Mutating a minibinder against a Triparma ankyrin repeat protein

The target is an ankyrin repeat protein from Triparma.

Target sequence: MYSYITSISPYKHLKGNKRQGKTPLHYAARYGRLEMCEFLKEQFGKVKSNDGTTAVMMACFGGSVECAECLWYDGCLDETNDYGCSLLHFAGLSKDVSIVRWLDSRPNVDWCKRQKGGHSSIDKAAIQGWREGIEVMWKGEEIDLTKTWKGGEEGRKWLVEKGLIVDDKDKDDKR

Starting binder sequence: MEDEEEEEEEEEEEEEKKEVKIFLIKIAEKLFKKNGNPSLVEDAREIAPLILRSNDKELDQMLQ

All structures here are computer models, and the effects on binding are predicted from them rather than measured.

1. Problem: With the starting binder as the template, what does E16Y/L24H in helix 1 do? Solution: The pair is predicted to be tolerated, and the template, meaning the best design so far, stays unchanged. Y16 rests against target N17 but gives up the glutamate's hydrogen bonds to N17 and the G21 backbone. H24 meets target P24 as the leucine does. A new salt bridge from binder E13 to target R19 may offset the losses.

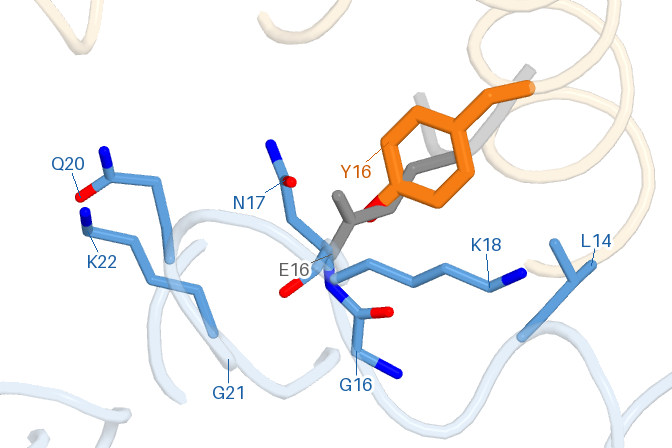
E16Y, with the old side chain in gray, the new one in orange and target residues, including N17, Q20 and G21, in blue. Throughout, dashed lines are the polar contacts of just the one model drawn; a bond that most other predictions lack is treated as absent in the text.

2. Problem: How does L40A/S54R, in helix 2 and the following loop, fare? Solution: Predicted binding is about the same, so neither mutation is kept. A40 only grazes target E35, which the leucine lies against. R54 comes near the like charge of target R19, at no evident net cost.

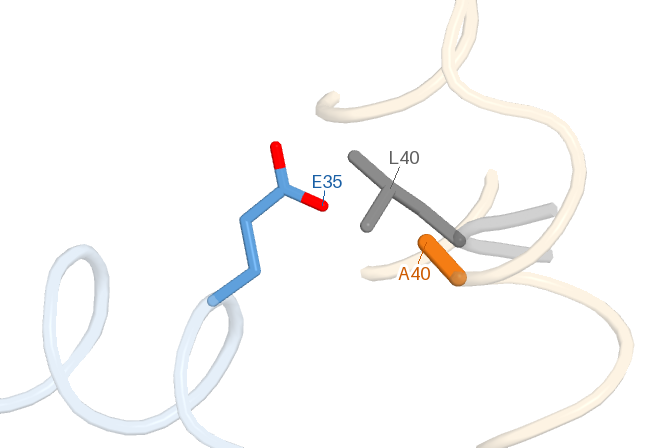
L40A beside target E35.

3. Problem: Does K34R in helix 1 matter? Solution: The predicted effect is neutral, and the template stands. Neither lysine nor arginine makes a lasting contact with the target here, and the positive charge is conserved.

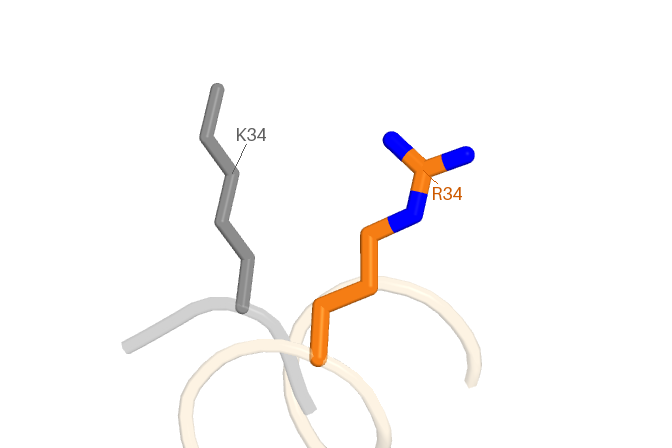
K34R, with no target residue near enough to show.

4. Problem: What follows from F23L/L50S, spanning helices 1 and 2? Solution: This mutant is predicted to be tolerated but is not adopted. L23 still touches target P10 and P24, though it loses F44. S50 preserves both the side contact and the backbone hydrogen bond with target Y31, suggesting that neither requires a large hydrophobic residue.

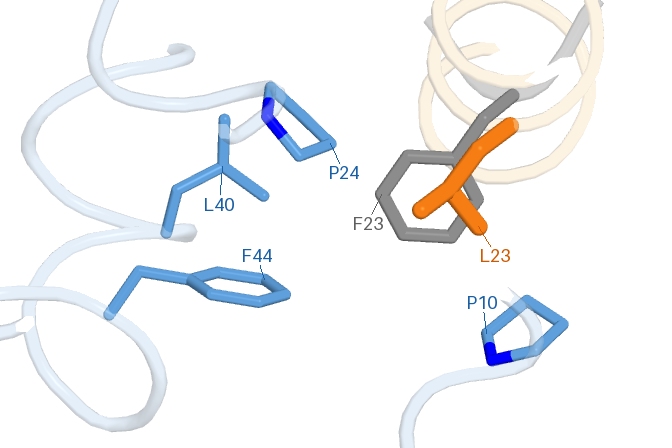
F23L among target P10, P24, L40 and F44.

5. Problem: What happens with I47Q in helix 2? Solution: Predicted binding hardly changes, and I47 stays. The isoleucine lies against target Y31 and R33, whereas the glutamine lies against A28 and R33. This spot apparently accepts a polar side chain as well as a hydrophobic one.

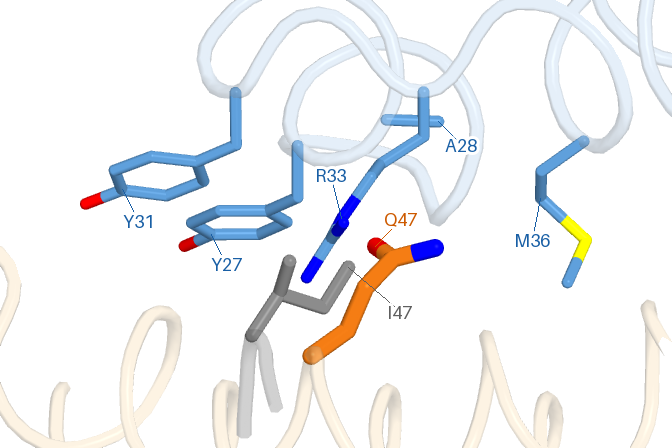
I47Q with target A28, Y31 and R33.

6. Problem: Does shortening an acid in helix 2, with E46D, make a difference? Solution: The mutation is predicted to be tolerated, leaving the template as it is. Aspartate still forms the salt bridge to target R33, so either length seems sufficient.

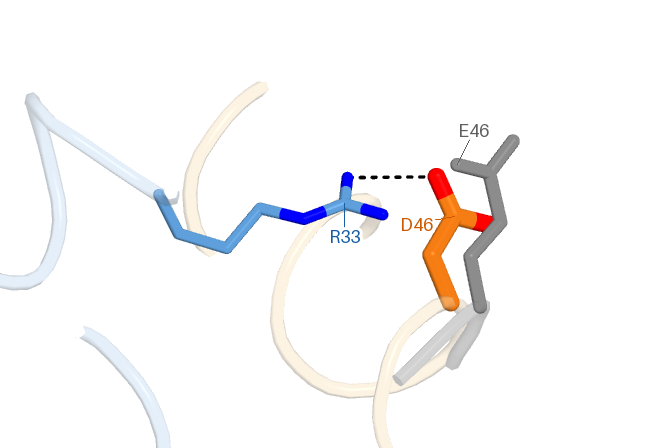
E46D next to target R33.

7. Problem: What about lengthening an acid in helix 3, with D56E? Solution: It is predicted to boost binding, and this mutant becomes the template. E56 retains the salt bridge to target K22 and hydrogen-bonds to target Y27, while the aspartate's links to R30 and hydrogen bond to Q20 are absent in this model. The extra reach toward Y27 may account for the gain.

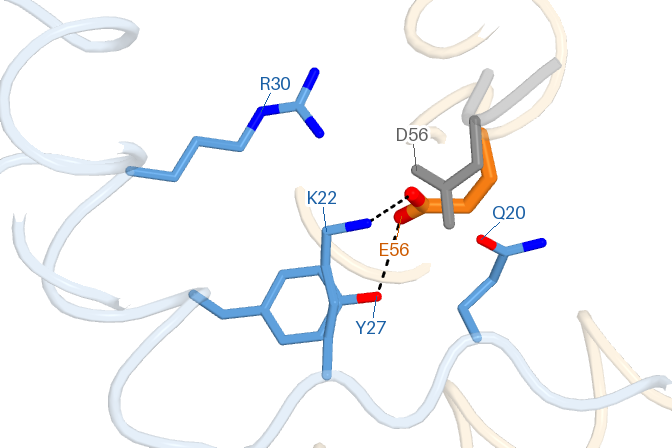
D56E amid target Q20, K22, Y27 and R30.

8. Problem: How does the binder respond to D60P in helix 3? Solution: The predicted effect is negative, so D60 remains. Proline removes a like charge near target D51 but loosens the contact with target Y83, and some helix 1 contacts also disappear. Lacking a backbone amide hydrogen, proline may disturb the helix enough to outweigh any electrostatic relief.

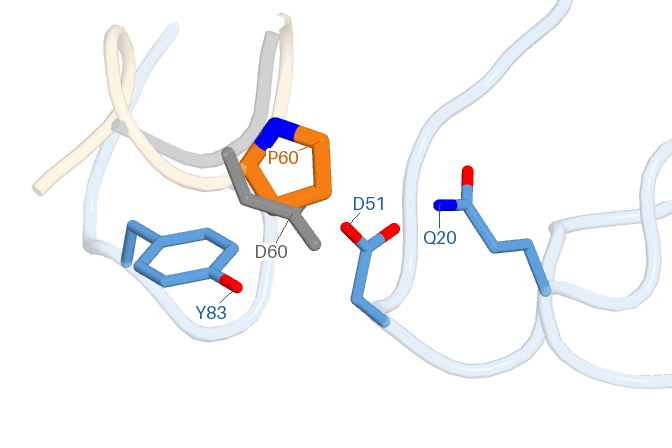
D60P with target Q20, D51 and Y83.

9. Problem: What does L50V do in helix 2? Solution: The mutant is a poorer predicted binder and is set aside. Valine still touches target Y31, but the backbone hydrogen bond, which both leucine and serine support, is gone. Branching close to the backbone may upset the local geometry.

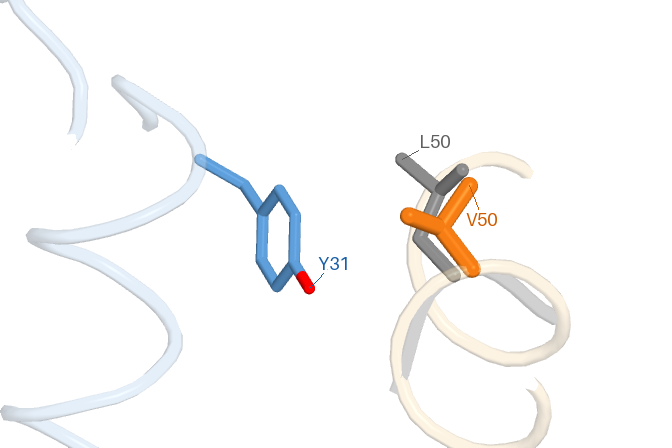
L50V beside target Y31.

10. Problem: What is the effect of F23Q in helix 1? Solution: It is predicted to be advantageous and enters the template. Phenylalanine spreads over target I5, I8, S9, P10, P24 and F44, while glutamine keeps only P24, so local contacts do not explain the gain. The binder may settle better elsewhere: its I27 now reaches target L40, and its N37 hydrogen-bonds to target E35.

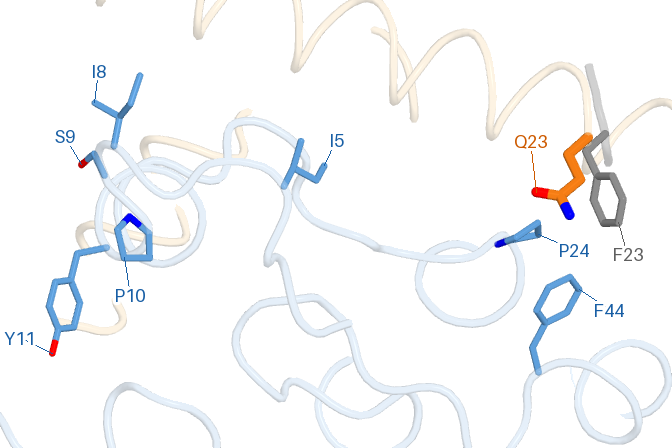
F23Q with target residues including I5, P10, P24 and F44.

11. Problem: How does E19F in helix 1 compare with the template? Solution: The mutation is predicted to diminish binding and is dropped. The glutamate's salt bridge to target R19 gives way to a glancing contact with target K15, probably a poor exchange on this basic loop.

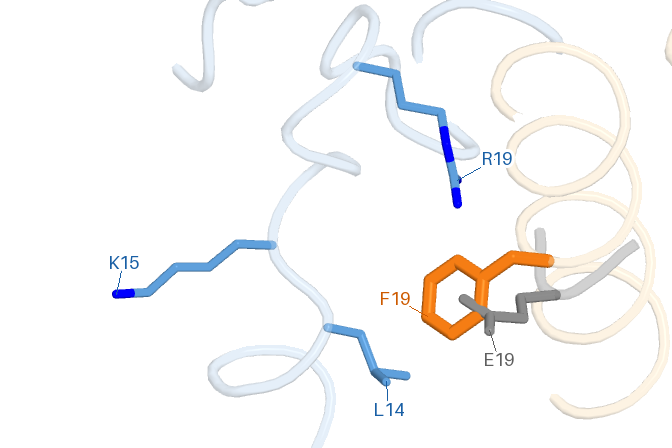
E19F near target L14, K15 and R19.

12. Problem: What comes of trimming side chains in helices 1 and 2 with E12D/I51V? Solution: The predicted effect is negative, and the template holds. D12 loses the glutamate's contact with target K18, while V51 still meets target Y27. Lost reach at binder position 12 is a plausible cause, but neither mutation is tested alone.

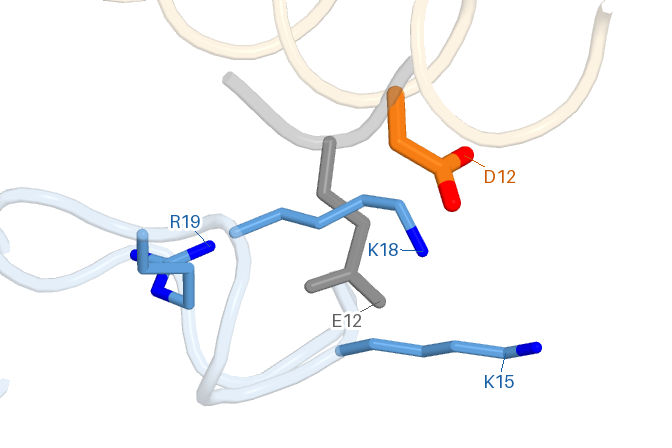
E12D with target K15, K18 and R19.

13. Problem: What does K17E/I51D, in helices 1 and 2, bring about? Solution: It is predicted to be severely damaging and is discarded. D51 loses the isoleucine's contact with target Y27, and E17 skims target N17. The binder shifts, and its E16 loses hydrogen bonds to the target backbone at Q20 and G21. Replacing a hydrophobic contact with a charge may be responsible, though the charge reversal at position 17 could contribute.

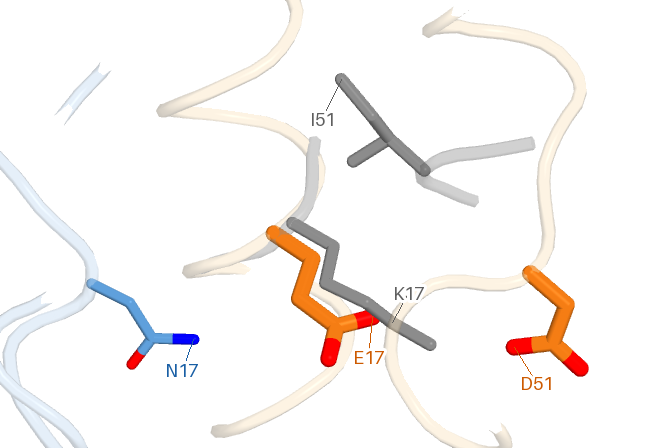
I51D and K17E, with the old binder overlaid on the new pose and target N17 drawn.

14. Problem: How does L50E in helix 2 turn out? Solution: The mutant is a far poorer predicted binder, so L50 is retained. Glutamate keeps both the contact and the backbone hydrogen bond with target Y31, leaving the drop unexplained by contacts. Since serine is tolerated in mutant 4, the cost may lie in partly burying a charge.

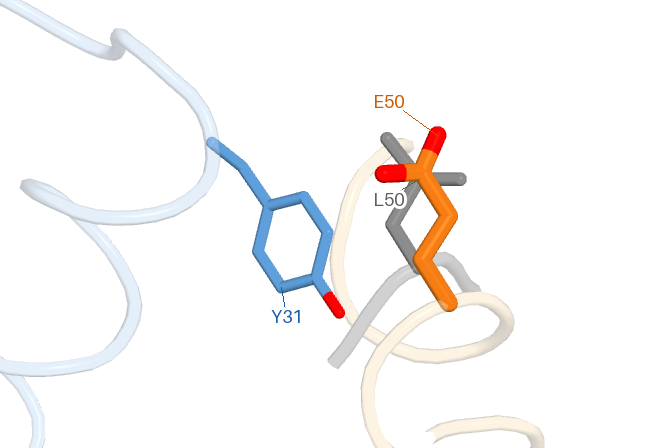
L50E next to target Y31.

15. Problem: What results from E13D/E56Q in helices 1 and 3? Solution: The predicted effect is positive, and both mutations join the template. D13 hydrogen-bonds to target Q20, which E13 only brushes. Q56 trades salt bridges to target K22 and R30 and a hydrogen bond to Y27 for a hydrogen bond to K22. Binder D60 also gains one to target Y83. Credit cannot be divided, but position 56 evidently need not be acidic.

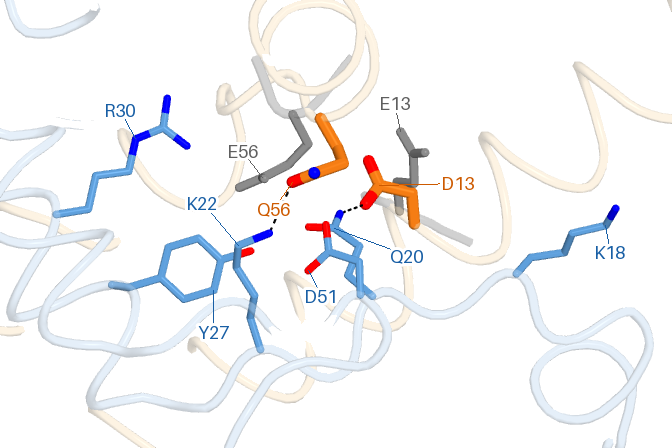
E56Q and E13D with target residues including Q20, K22, Y27 and R30.

16. Problem: Does E12G/E19W in helix 1 change anything? Solution: The pair is predicted to diminish binding and is not kept. W19 reaches target I5 and Y11, whereas E19 has no stable partner in this template, but binder Q23 moves off target P24. Position 12 makes only faint contact before and after. The bulky ring may displace its neighbours, or glycine may loosen the helix.

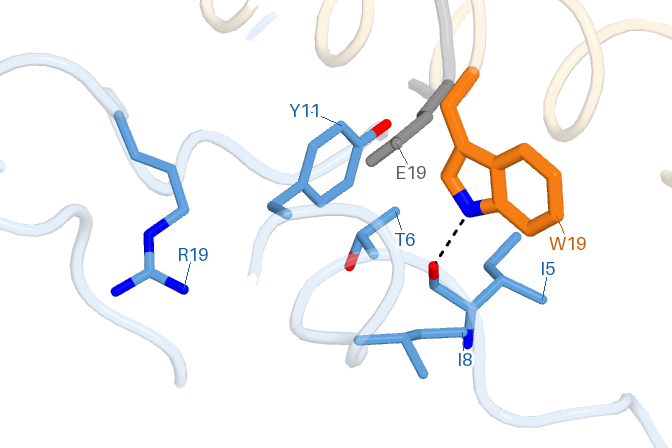
E19W with target residues including I5, Y11 and R19.

17. Problem: What does removing a methyl group from helix 2, with A44G, do? Solution: The predicted effect is strongly negative, and A44 stays. Both residues merely graze target M36, yet binder S39 loses its hydrogen bond to target E35, and binder L40 leaves target M36 and F39. Alanine probably matters by steadying the helix that presents these residues.

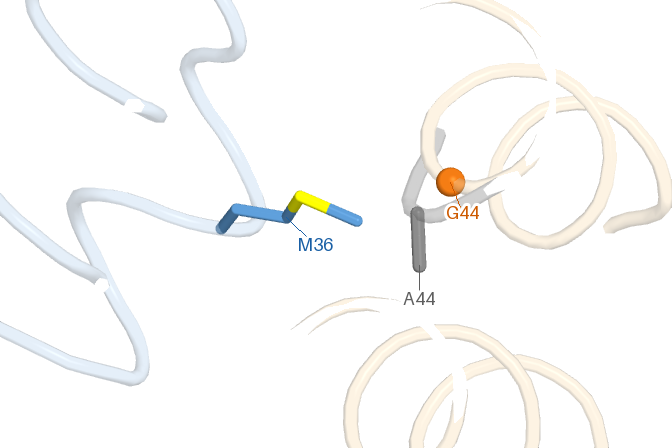
A44G beside target M36.

18. Problem: How does Q56R/M62L in helix 3 fare? Solution: This mutant is a better predicted binder and becomes the template. R56 stays against target Q20 and hydrogen-bonds to the backbone of target K18 instead of to K22. L62 keeps target L93 and the backbone hydrogen bond to K124, exchanging F61 for Q128. Binder E8 also gains a salt bridge to target K18. Either mutation, or both, could supply the benefit.

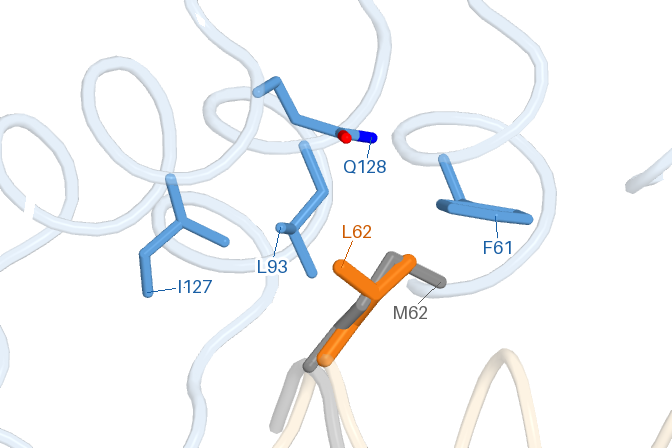
M62L among target F61, L93, I127 and Q128.

19. Problem: What is the outcome of E16I/D43G in helices 1 and 2? Solution: It is predicted to be highly damaging, and the template is unchanged. In the template, E16 hydrogen-bonds to the target backbone at Q20 and G21, and D43 forms a salt bridge with target R33. The mutant cannot be placed reliably on the target, so its contacts are unknown. Losing these polar links while adding a helical glycine is a possible explanation.

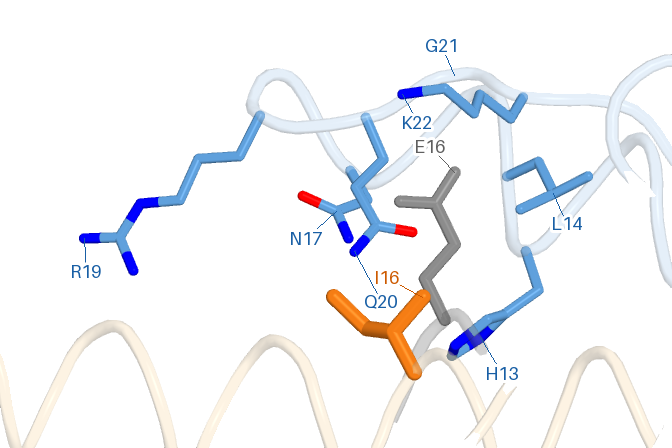
E16I with target residues including R19, Q20 and G21.

The best design overall is mutant 18, which carries E13D/F23Q/D56R/M62L relative to the start. It is a far better predicted binder than the starting design, and its interface is modelled with confidence.

Final binder sequence: MEDEEEEEEEEEDEEEKKEVKIQLIKIAEKLFKKNGNPSLVEDAREIAPLILRSNRKELDQLLQ

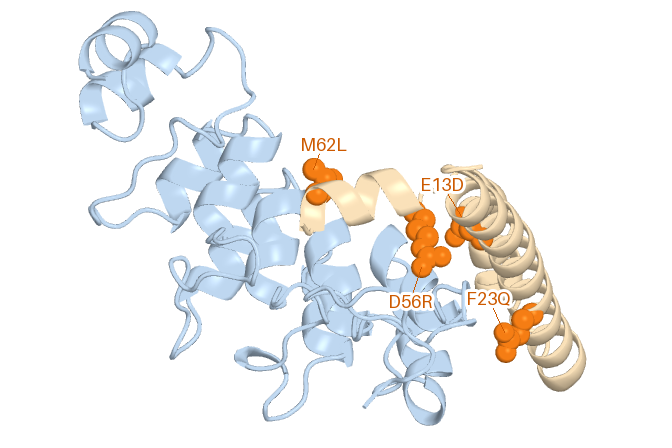
The final complex, with the target in pale blue, the binder in pale orange and the side chains that differ from the start as orange spheres.

The predictions favor an acidic stretch of helix 1, with binder E8, E12, D13, E16 and E19 facing the target loop from K18 to G21. Further along, they favor glutamine over phenylalanine at binder position 23, beside target P24. Hydrophobic binder residues V20, L24, I27 and L31 cover target P24, Y27, M36, F39 and L40.

In helix 2, the favored design sets binder acids D43 and E46 against target R33 and keeps alanine at position 44. Position 50 appears to need an uncharged residue that preserves the backbone hydrogen bond to target Y31, while I51 supplies a hydrophobic contact with target Y27.

In helix 3, the predictions favor a long, hydrogen-bonding side chain at position 56 near target Q20, with no fixed requirement for charge. Binder L59, L62 and L63 cover target M58, F61, Y83, C85, F90 and L93, although alternatives at 59 and 63 are untested.

The predictions argue against glycine at binder position 44, proline at 60, valine or glutamate at 50, and an aromatic ring at 19. On the evidence of paired mutations only, they also discourage shortening E12, placing a charge at 51, and removing the acids at 16 and 43 together.